# Nanobody swaps against a DUF4258 domain-containing protein

A lone histidine, set in a helix beside an arginine, marks the site on this target, a DUF4258 domain-containing protein from *Xanthobacter autotrophicus*. Nearby strands offer hydrophobic side chains and more arginines. All structures and binding outcomes here come from computation rather than experiment.

Target: MTKGPVRLSRHAEVAAREREIERDWIERGIVAPDWEAADDGDPSLRRVYVAVPERGGRILRVVYREDELGVFVVTVFLDRGARRP

Starting nanobody: QVQLVESGGGLVQAGDSLRVSCAGSGFTFDDYAMGWFRQAPGKEREFVASIYEGGTSFYADSVRGRFTISRDNAESMMYLQMNSLKPEDTAVYYCAAGLFDPSGDGYSDGVKYWGQGTQVTVSS

This is the structural model for those sequences.
């Protein structure tokens, strides 16, 4: 299923650059996450997790929403403590 | 030089409202998430709320529904409106700017700049 073009917020672009997170990893997490959690504070937000073998199996967490233009990524993180439910 | 300066703290009674402010200077305000953290005596600093440049906001469960974060990018200001205050909200409140996610591990790991804090005291 195609979710449309992936756009990063200004914050997400800076975070990805500083943390060396590749766009391909972000897109992988959006298309085929290992798991997803709801964001209780804003039900329009999606929070997805995907393992990144390129970074030693660290878990990439992507917070995004869908709008008329596609996917808008609010922020990205590499979590070491996140666990698959 | 980067500065975050908090103001608006004080002593209030339980049930009251208070608004704290943070003025940012010396950096591109729109590039960062802005946030509030707090530290009560004898406790670790904890996340309170954050707001991203487009207005997307996140809250700790303990303040959801009572606190509202906002930002004015044109004026490089961030605000925290605190309603229905409780004695357990007593803390030093810190302004923060960074690339952080308060809902996951490493809240403070993503903070690049901290303010010096403003005291909020809520008496019963």
């Amino acid at each position: 299923m195609t979710k449309g073009p992936v756009r990063l917020s200004r914050h997400a672009e800076v975070a990805a650059r500083e943390r060396e997170i590749e766009r391909d990893w972000i897109e992988r997490g959006i298309v085929a996450p290992d798991w997803e959690a709801a964001d209780d504070g804003d039900p329009s937000l999606r929070r997805v997790y995907v393992a990144v073998p390129e970074r030693g199996g660290r878990i990439l967490r992507v917070v995004y929403r869908e709008d008329e233009l596609g996917v808008f990524v609010v922020t990205v993180f590499l979590d070491r403590g996140a666990r698959r439910p | 030089q980067v500065q975050l300066v908090e103001s608006g703290g004080g002593l209030v009674q339980a049930g009251d409202s208070l608004r704290v402010s943070c003025a940012g200077s010396g950096f591109t305000f729109d590039d960062y998430a802005m946030g509030w953290f707090r530290q009560a005596p004898g406790k670790e600093r904890e996340f309170v709320a954050s707001i991203y440049e487009g207005g997307t906001s996140f809250y700790a469960d303990s303040v959801r529904g009572r606190f509202t974060i906002s930002r004015d990018n044109a004026e490089s200001m961030m605000y925290l409106q605190m309603n229905s205050l409780k004695p357990e909200d007593t803390a030093v409140y810190y302004c923060a700017a960074g690339l952080f996610d308060p809902s996951g591990d490493g809240y403070s790991d993503g903070v690049k700049y901290w303010g010096q804090g403003t005291q909020v005291t809520v008496s019963s």

Numbering is sequential along each chain and follows no antibody scheme. Swaps are always in the binder, and each step is compared with the current lead, the best design so far.

## Step 1: Gly54→Glu

For the Gly54→Glu variant, predicted affinity rises relative to the starting design. This CDR2 glycine has no stable contact, whereas glutamate packs against target Phe72, and binder Glu53 gains contacts with target His11. The added reach plausibly outweighs a lost hydrogen bond from binder Ser103 to target Arg61. The variant becomes the current lead.

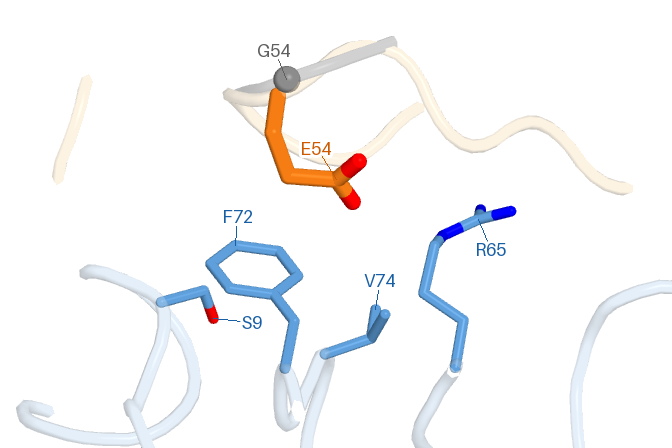
Gly54→Glu near target Arg65, Phe72 and Val74, with the old side chain gray, the new one orange and target residues blue. Throughout, dashed lines are the polar contacts of just the one model drawn; the description keeps to bonds found in a majority of the models.

## Step 2: Tyr52→Gly, Phe100→Trp

The predicted effect of Tyr52→Gly with Phe100→Trp is much weaker binding. Tyr52 in CDR2 rests against target His11, Val74 and Thr75, which span helix and strand, while Phe100 in CDR3 only grazes the surface. The variant cannot be placed confidently and is dropped. Glycine may leave a cavity, or tryptophan may crowd the interface.

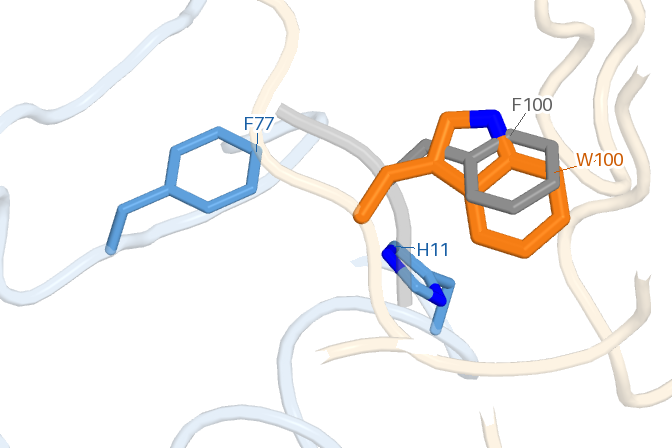
Phe100→Trp beside target His11 and Phe77.

## Step 3: Glu54→Asp, Phe58→Tyr, Pro102→Leu

It would seem that Glu54→Asp, Phe58→Tyr and Pro102→Leu leave predicted affinity far lower. In the current lead, Glu54 touches target Phe72 and Phe58 touches target Leu45. Pro102 packs against target Val63, Thr75 and Phe77, and its backbone hydrogen-bonds to target Arg47. No reliable complex emerges, and the swaps are discarded. Losing proline's rigid fit is one possible cause.

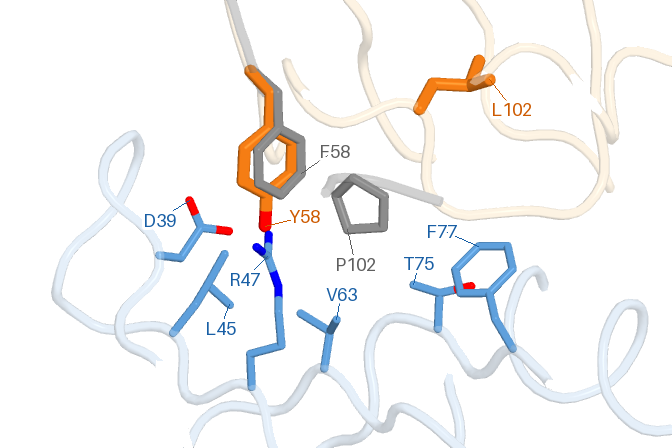
Pro102→Leu and Phe58→Tyr, overlaid on the earlier pose, near target Leu45, Arg47, Val63 and Phe77.

## Step 4: Asp31→Pro, Glu53→Asp, Asp101→Glu

Together, Asp31→Pro, Glu53→Asp and Asp101→Glu are a predicted gain for binding. In CDR1, Pro31 keeps contact with target Val14 but gives up the salt bridge to target Arg10. Asp53 only brushes Arg10, losing glutamate's hydrogen bonds to the helix backbone. Glu101 retains the bridge to target Arg61 and, instead of lying against target Phe77 near the like-charged Asp79, packs on that arginine.

Binder Ser103 regains its bond to Arg61, while binder Lys112 loses its bridge to target Glu18. Reduced repulsion may help, though the contacts are mixed. All three swaps are carried forward.

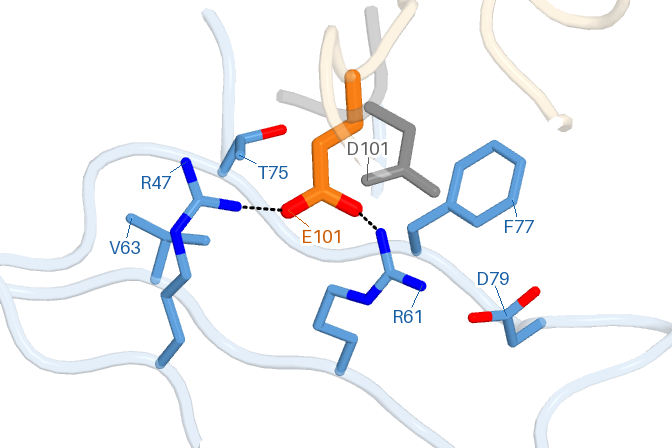
Asp101→Glu near target Arg61, Phe77 and Asp79.

## Step 5: Phe58→Lys, Ser103→Asp

Judged against the current lead, the Phe58→Lys, Ser103→Asp variant has a firmer modelled hold. Lys58 trades packing on target Leu45 and Arg47 for a salt bridge to target Asp39. Where serine offered a hydrogen bond to target Arg61, Asp103 bridges both Arg47 and Arg61. Binder Glu101 shifts from Arg61 to target Arg19 and His11.

The new charge pairs probably outweigh the like charges also brought together, Lys58 with Arg47 and Asp103 with Asp39. Both swaps are kept.

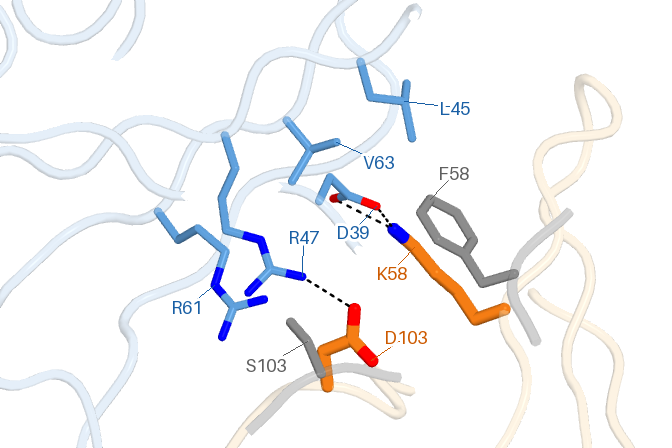
Phe58→Lys and Ser103→Asp near target Asp39, Arg47 and Arg61.

## Step 6: Asp30→Arg, Tyr52→Asp, Gly104→Tyr

Asp30→Arg, Tyr52→Asp and Gly104→Tyr leave the predicted hold much looser. The binder has no dependable placement, and the current lead stands. Each swap carries a risk: arginine puts positive charge near target Arg10, aspartate removes the ring lying on target His11, Val74 and Thr75, and tyrosine adds bulk where glycine skims target Arg61 and Phe77.

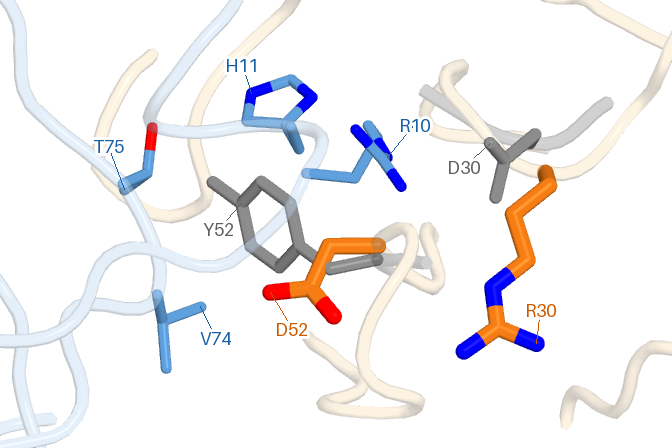
Tyr52→Asp and Asp30→Arg, overlaid on the earlier pose, near target Arg10, His11, Val74 and Thr75.

## Step 7: Pro31→Leu, Glu54→Leu, Asp105→Asn

With Pro31→Leu, Glu54→Leu and Asp105→Asn, computed affinity falls sharply. In the current lead, Pro31 packs on target Val14 and makes a backbone hydrogen bond to target His11. Glu54 now bridges target Arg65 while lying on Phe72 and Val74, and Asp105 is peripheral. Leucine cannot form that bridge, but with the pose unresolved, the cause is uncertain. None is retained.

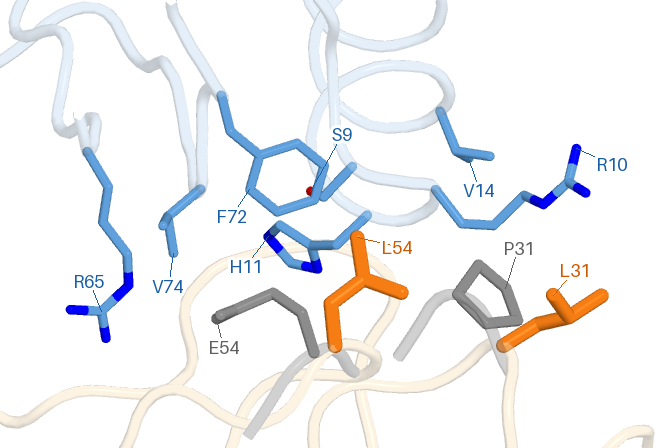
Pro31→Leu and Glu54→Leu, overlaid on the earlier pose, near target His11, Val14, Arg65 and Phe72.

## Step 8: Lys112→Asn

The computed effect of Lys112→Asn is weaker binding. Neither residue makes a lasting target contact from this CDR3 position, and the only change is that binder Asp105 gains packing on target Gly81. The contacts do not explain the loss. Lysine stays.

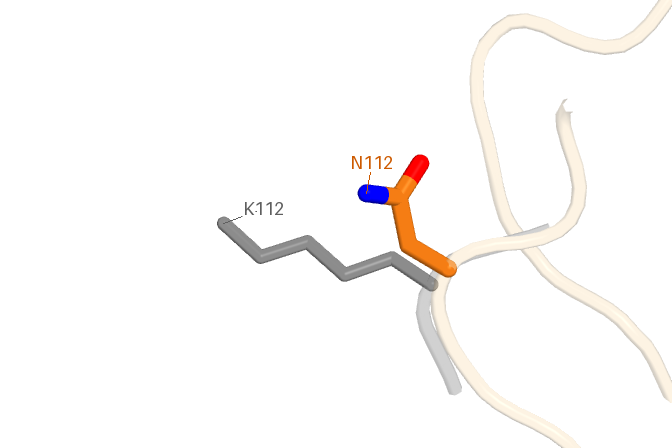
Lys112→Asn, with no target residue close enough to draw.

## Step 9: Glu54→Gly, Glu101→Asp, Asp103→Ser

Restoring three starting residues through Glu54→Gly, Glu101→Asp and Asp103→Ser appears to leave predicted affinity far lower. Gly54 loses target Arg65, Phe72 and Val74. Asp101 bridges target Arg61 instead of Arg19 and gives up hydrogen bonds to target His11 and Thr75. Ser103 loses the bridges to target Arg47 and Arg61. Small gains elsewhere apparently cannot replace these charge pairs, so the current lead remains.

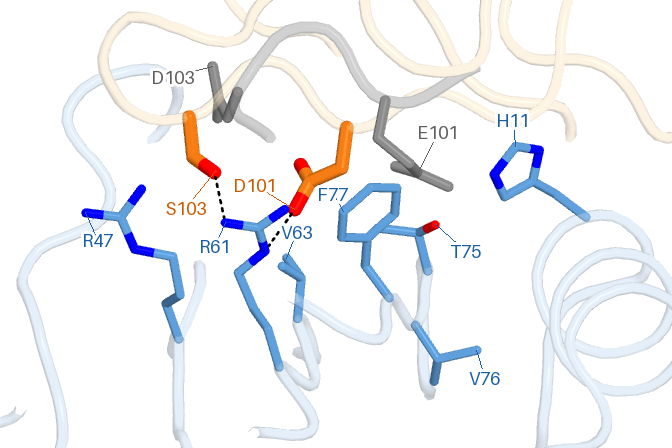
Glu101→Asp and Asp103→Ser near target His11, Arg47, Arg61 and Thr75.

## Step 10: Tyr52→Glu

Tyr52→Glu is a large predicted loss for binding. The variant yields no trustworthy pose and is rejected. As a single swap, it isolates the tyrosine: a flexible, charged side chain seems a poor substitute for a broad ring against target His11, Val74 and Thr75. This fits steps 2 and 6, which also remove the ring.

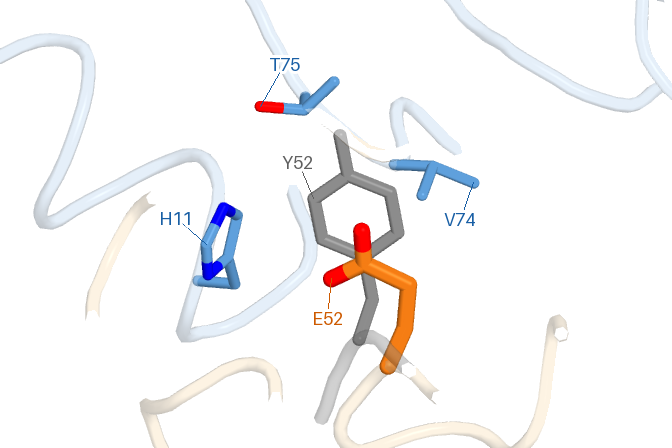
Tyr52→Glu beside target His11, Val74 and Thr75.

## Step 11: Ala33→Pro, Thr56→Asn

Against the current lead, the Ala33→Pro, Thr56→Asn variant has a far looser modelled hold. Ala33 in CDR1 scarcely meets target His11, while Thr56 in CDR2 hydrogen-bonds to target Arg65 and packs on Val74. Proline could distort the backbone, and asparagine lacks threonine's methyl group. The variant's placement is too uncertain to tell which matters, and both are set aside.

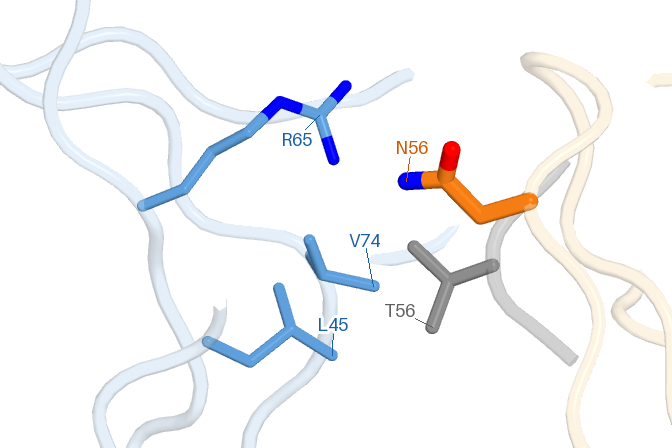
Thr56→Asn near target Leu45, Arg65 and Val74.

## Step 12: Leu99→Met, Ser108→Asp, Asp109→Thr

Leu99→Met, Ser108→Asp and Asp109→Thr leave the predicted hold tighter. Like leucine, Met99 packs on target His11 and Val14 and hydrogen-bonds through its backbone to target Arg19, but it touches target Ala15 instead of Glu18. Positions 108 and 109, also in CDR3, have no stable contact before or after. Flexible methionine may fit the helix better, although indirect loop effects remain possible. The variant becomes the current lead.

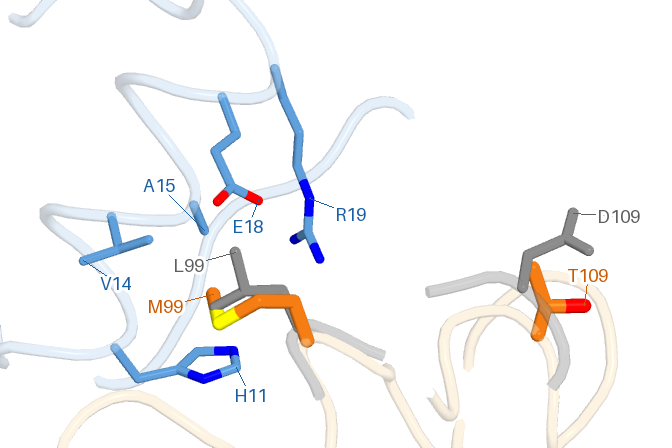
Leu99→Met and Asp109→Thr, with target His11, Val14, Ala15, Glu18 and Arg19.

## Step 13: Asp53→Glu, Met99→Lys, Asp103→Thr

For the Asp53→Glu, Met99→Lys, Asp103→Thr variant, predicted affinity drops steeply. In the current lead, Asp53 hydrogen-bonds to the backbone of target Arg10 and His11, Met99 covers the helix, and Asp103 bridges target Arg47. Lysine brings positive charge near target Arg19, and threonine cannot form a salt bridge. Either could explain the lack of a credible complex. The swaps are dropped.

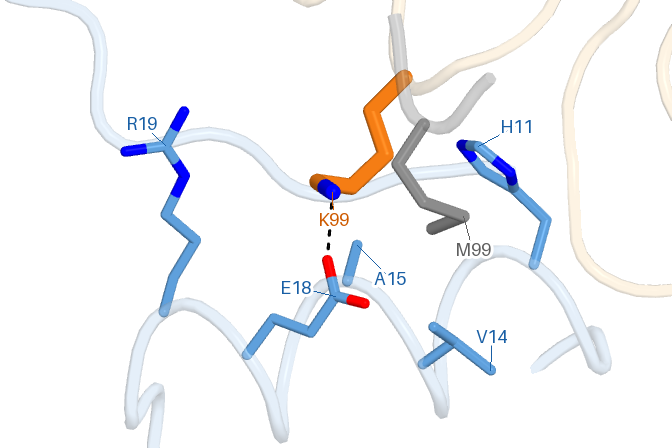
Met99→Lys near target His11, Val14, Ala15 and Arg19.

## Step 14: Glu54→Asp, Lys58→Tyr, Met99→Leu

The predicted effect of Glu54→Asp, Lys58→Tyr and Met99→Leu is much weaker binding. Asp54 keeps the packing on target Phe72 and Val74 and adds a bridge to Arg65. Tyr58 replaces the salt bridge to target Asp39 with a hydrogen bond and packing along that loop. Leu99 keeps the helix contacts and adds target Glu18, while binder Glu101 moves toward target Arg61, losing its bond to His11.

The lost lysine bridge may matter, but the contacts hardly explain so large a fall. The current lead is unchanged.

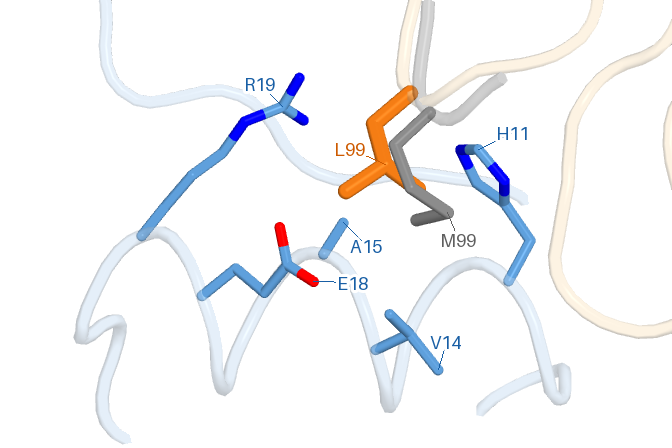
Met99→Leu near target His11, Val14, Ala15 and Glu18.

## Step 15: Tyr52→Gln, Asp53→Leu, Glu101→His

It would seem that Tyr52→Gln, Asp53→Leu and Glu101→His leave computed affinity far lower. They remove the ring against target His11, Val74 and Thr75, the side chain that hydrogen-bonds to the helix backbone, and the acid paired with target Arg19. No convincing pose results, and none is kept. Given step 10, losing tyrosine might suffice.

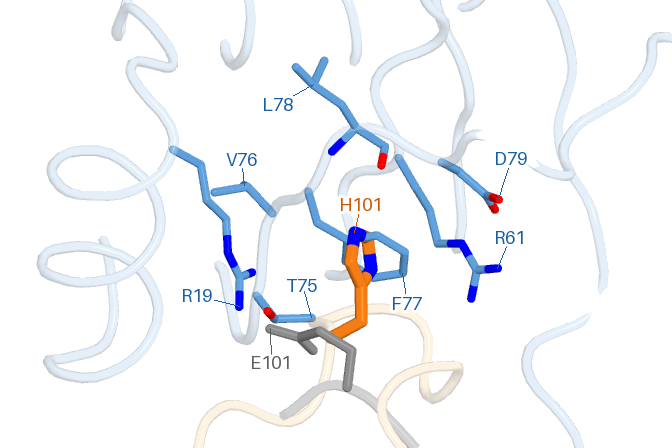
Glu101→His, overlaid on the earlier pose, near target Arg19, Arg61, Thr75 and Phe77.

## Step 16: Asp30→Gly, Glu101→Gln, Asp105→Asn

Asp30→Gly, Glu101→Gln and Asp105→Asn amount to a large predicted loss for binding. Gly30 forfeits the salt bridge to target Arg10. Gln101 retains only its packing on target Phe77, losing Arg19, His11 and Thr75, and binder Asp103 lets go of target Arg47 and Arg61. Asn105 removes a like charge near target Asp79, but that apparently cannot offset the broken bridges. The variant is discarded.

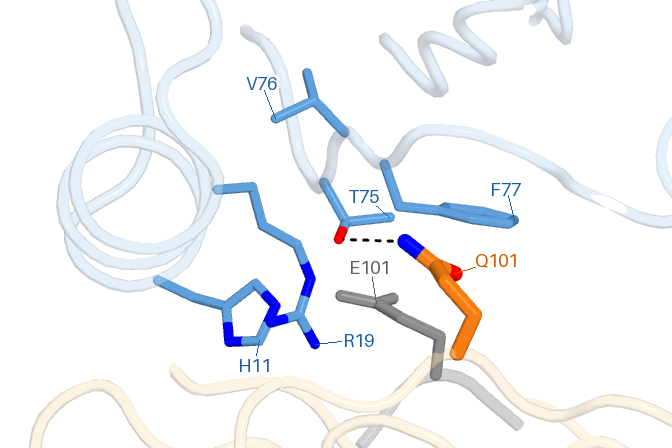
Glu101→Gln near target His11, Arg19, Thr75 and Phe77.

## The resulting design

The best design overall comes from step 12 and includes the swaps of steps 1, 4 and 5. Its interface is confidently modelled, and it is predicted to bind far better than the start.

Final nanobody: QVQLVESGGGLVQAGDSLRVSCAGSGFTFDPYAMGWFRQAPGKEREFVASIYDEGTSKYADSVRGRFTISRDNAESMMYLQMNSLKPEDTAVYYCAAGMFEPDGDGYDTGVKYWGQGTQVTVSS

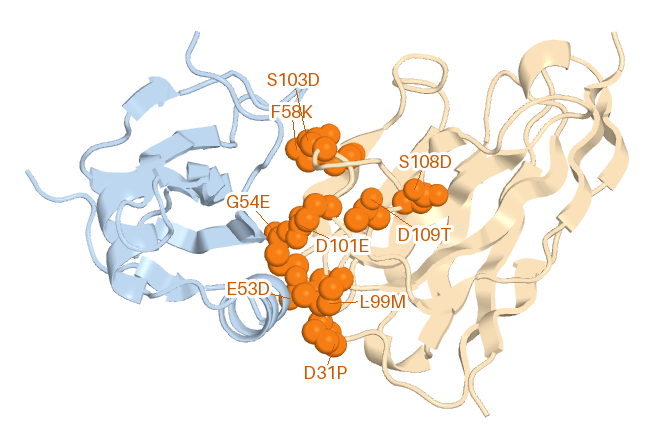
The final complex, with the target pale blue, the binder pale orange and side chains that differ from the start as orange spheres.

## What the target wants from a binder

The predictions favor close packing around target His11, surrounded by acids that meet the target's arginines. Single swaps support binder Tyr52 against His11, Val74 and Thr75, and Glu54 rather than glycine beside Phe72. They also favor keeping Lys112, for unclear reasons.

The remaining preferences rest on combined swaps. Binder Asp30, Glu101 and Asp103 pair with target Arg10, Arg19 and Arg47, respectively, and binder Lys58 complements target Asp39. On the binder, the predictions also favor nonpolar Pro31 and Met99 against the helix, an acid at 53 to hydrogen-bond to its backbone, and Thr56 beside target Arg65.

They argue against replacing Tyr52 with small or polar residues, neutralizing the paired acids, or adding positive charge at 30 or 99. Even conservative swaps that add contacts can accompany weaker predicted binding.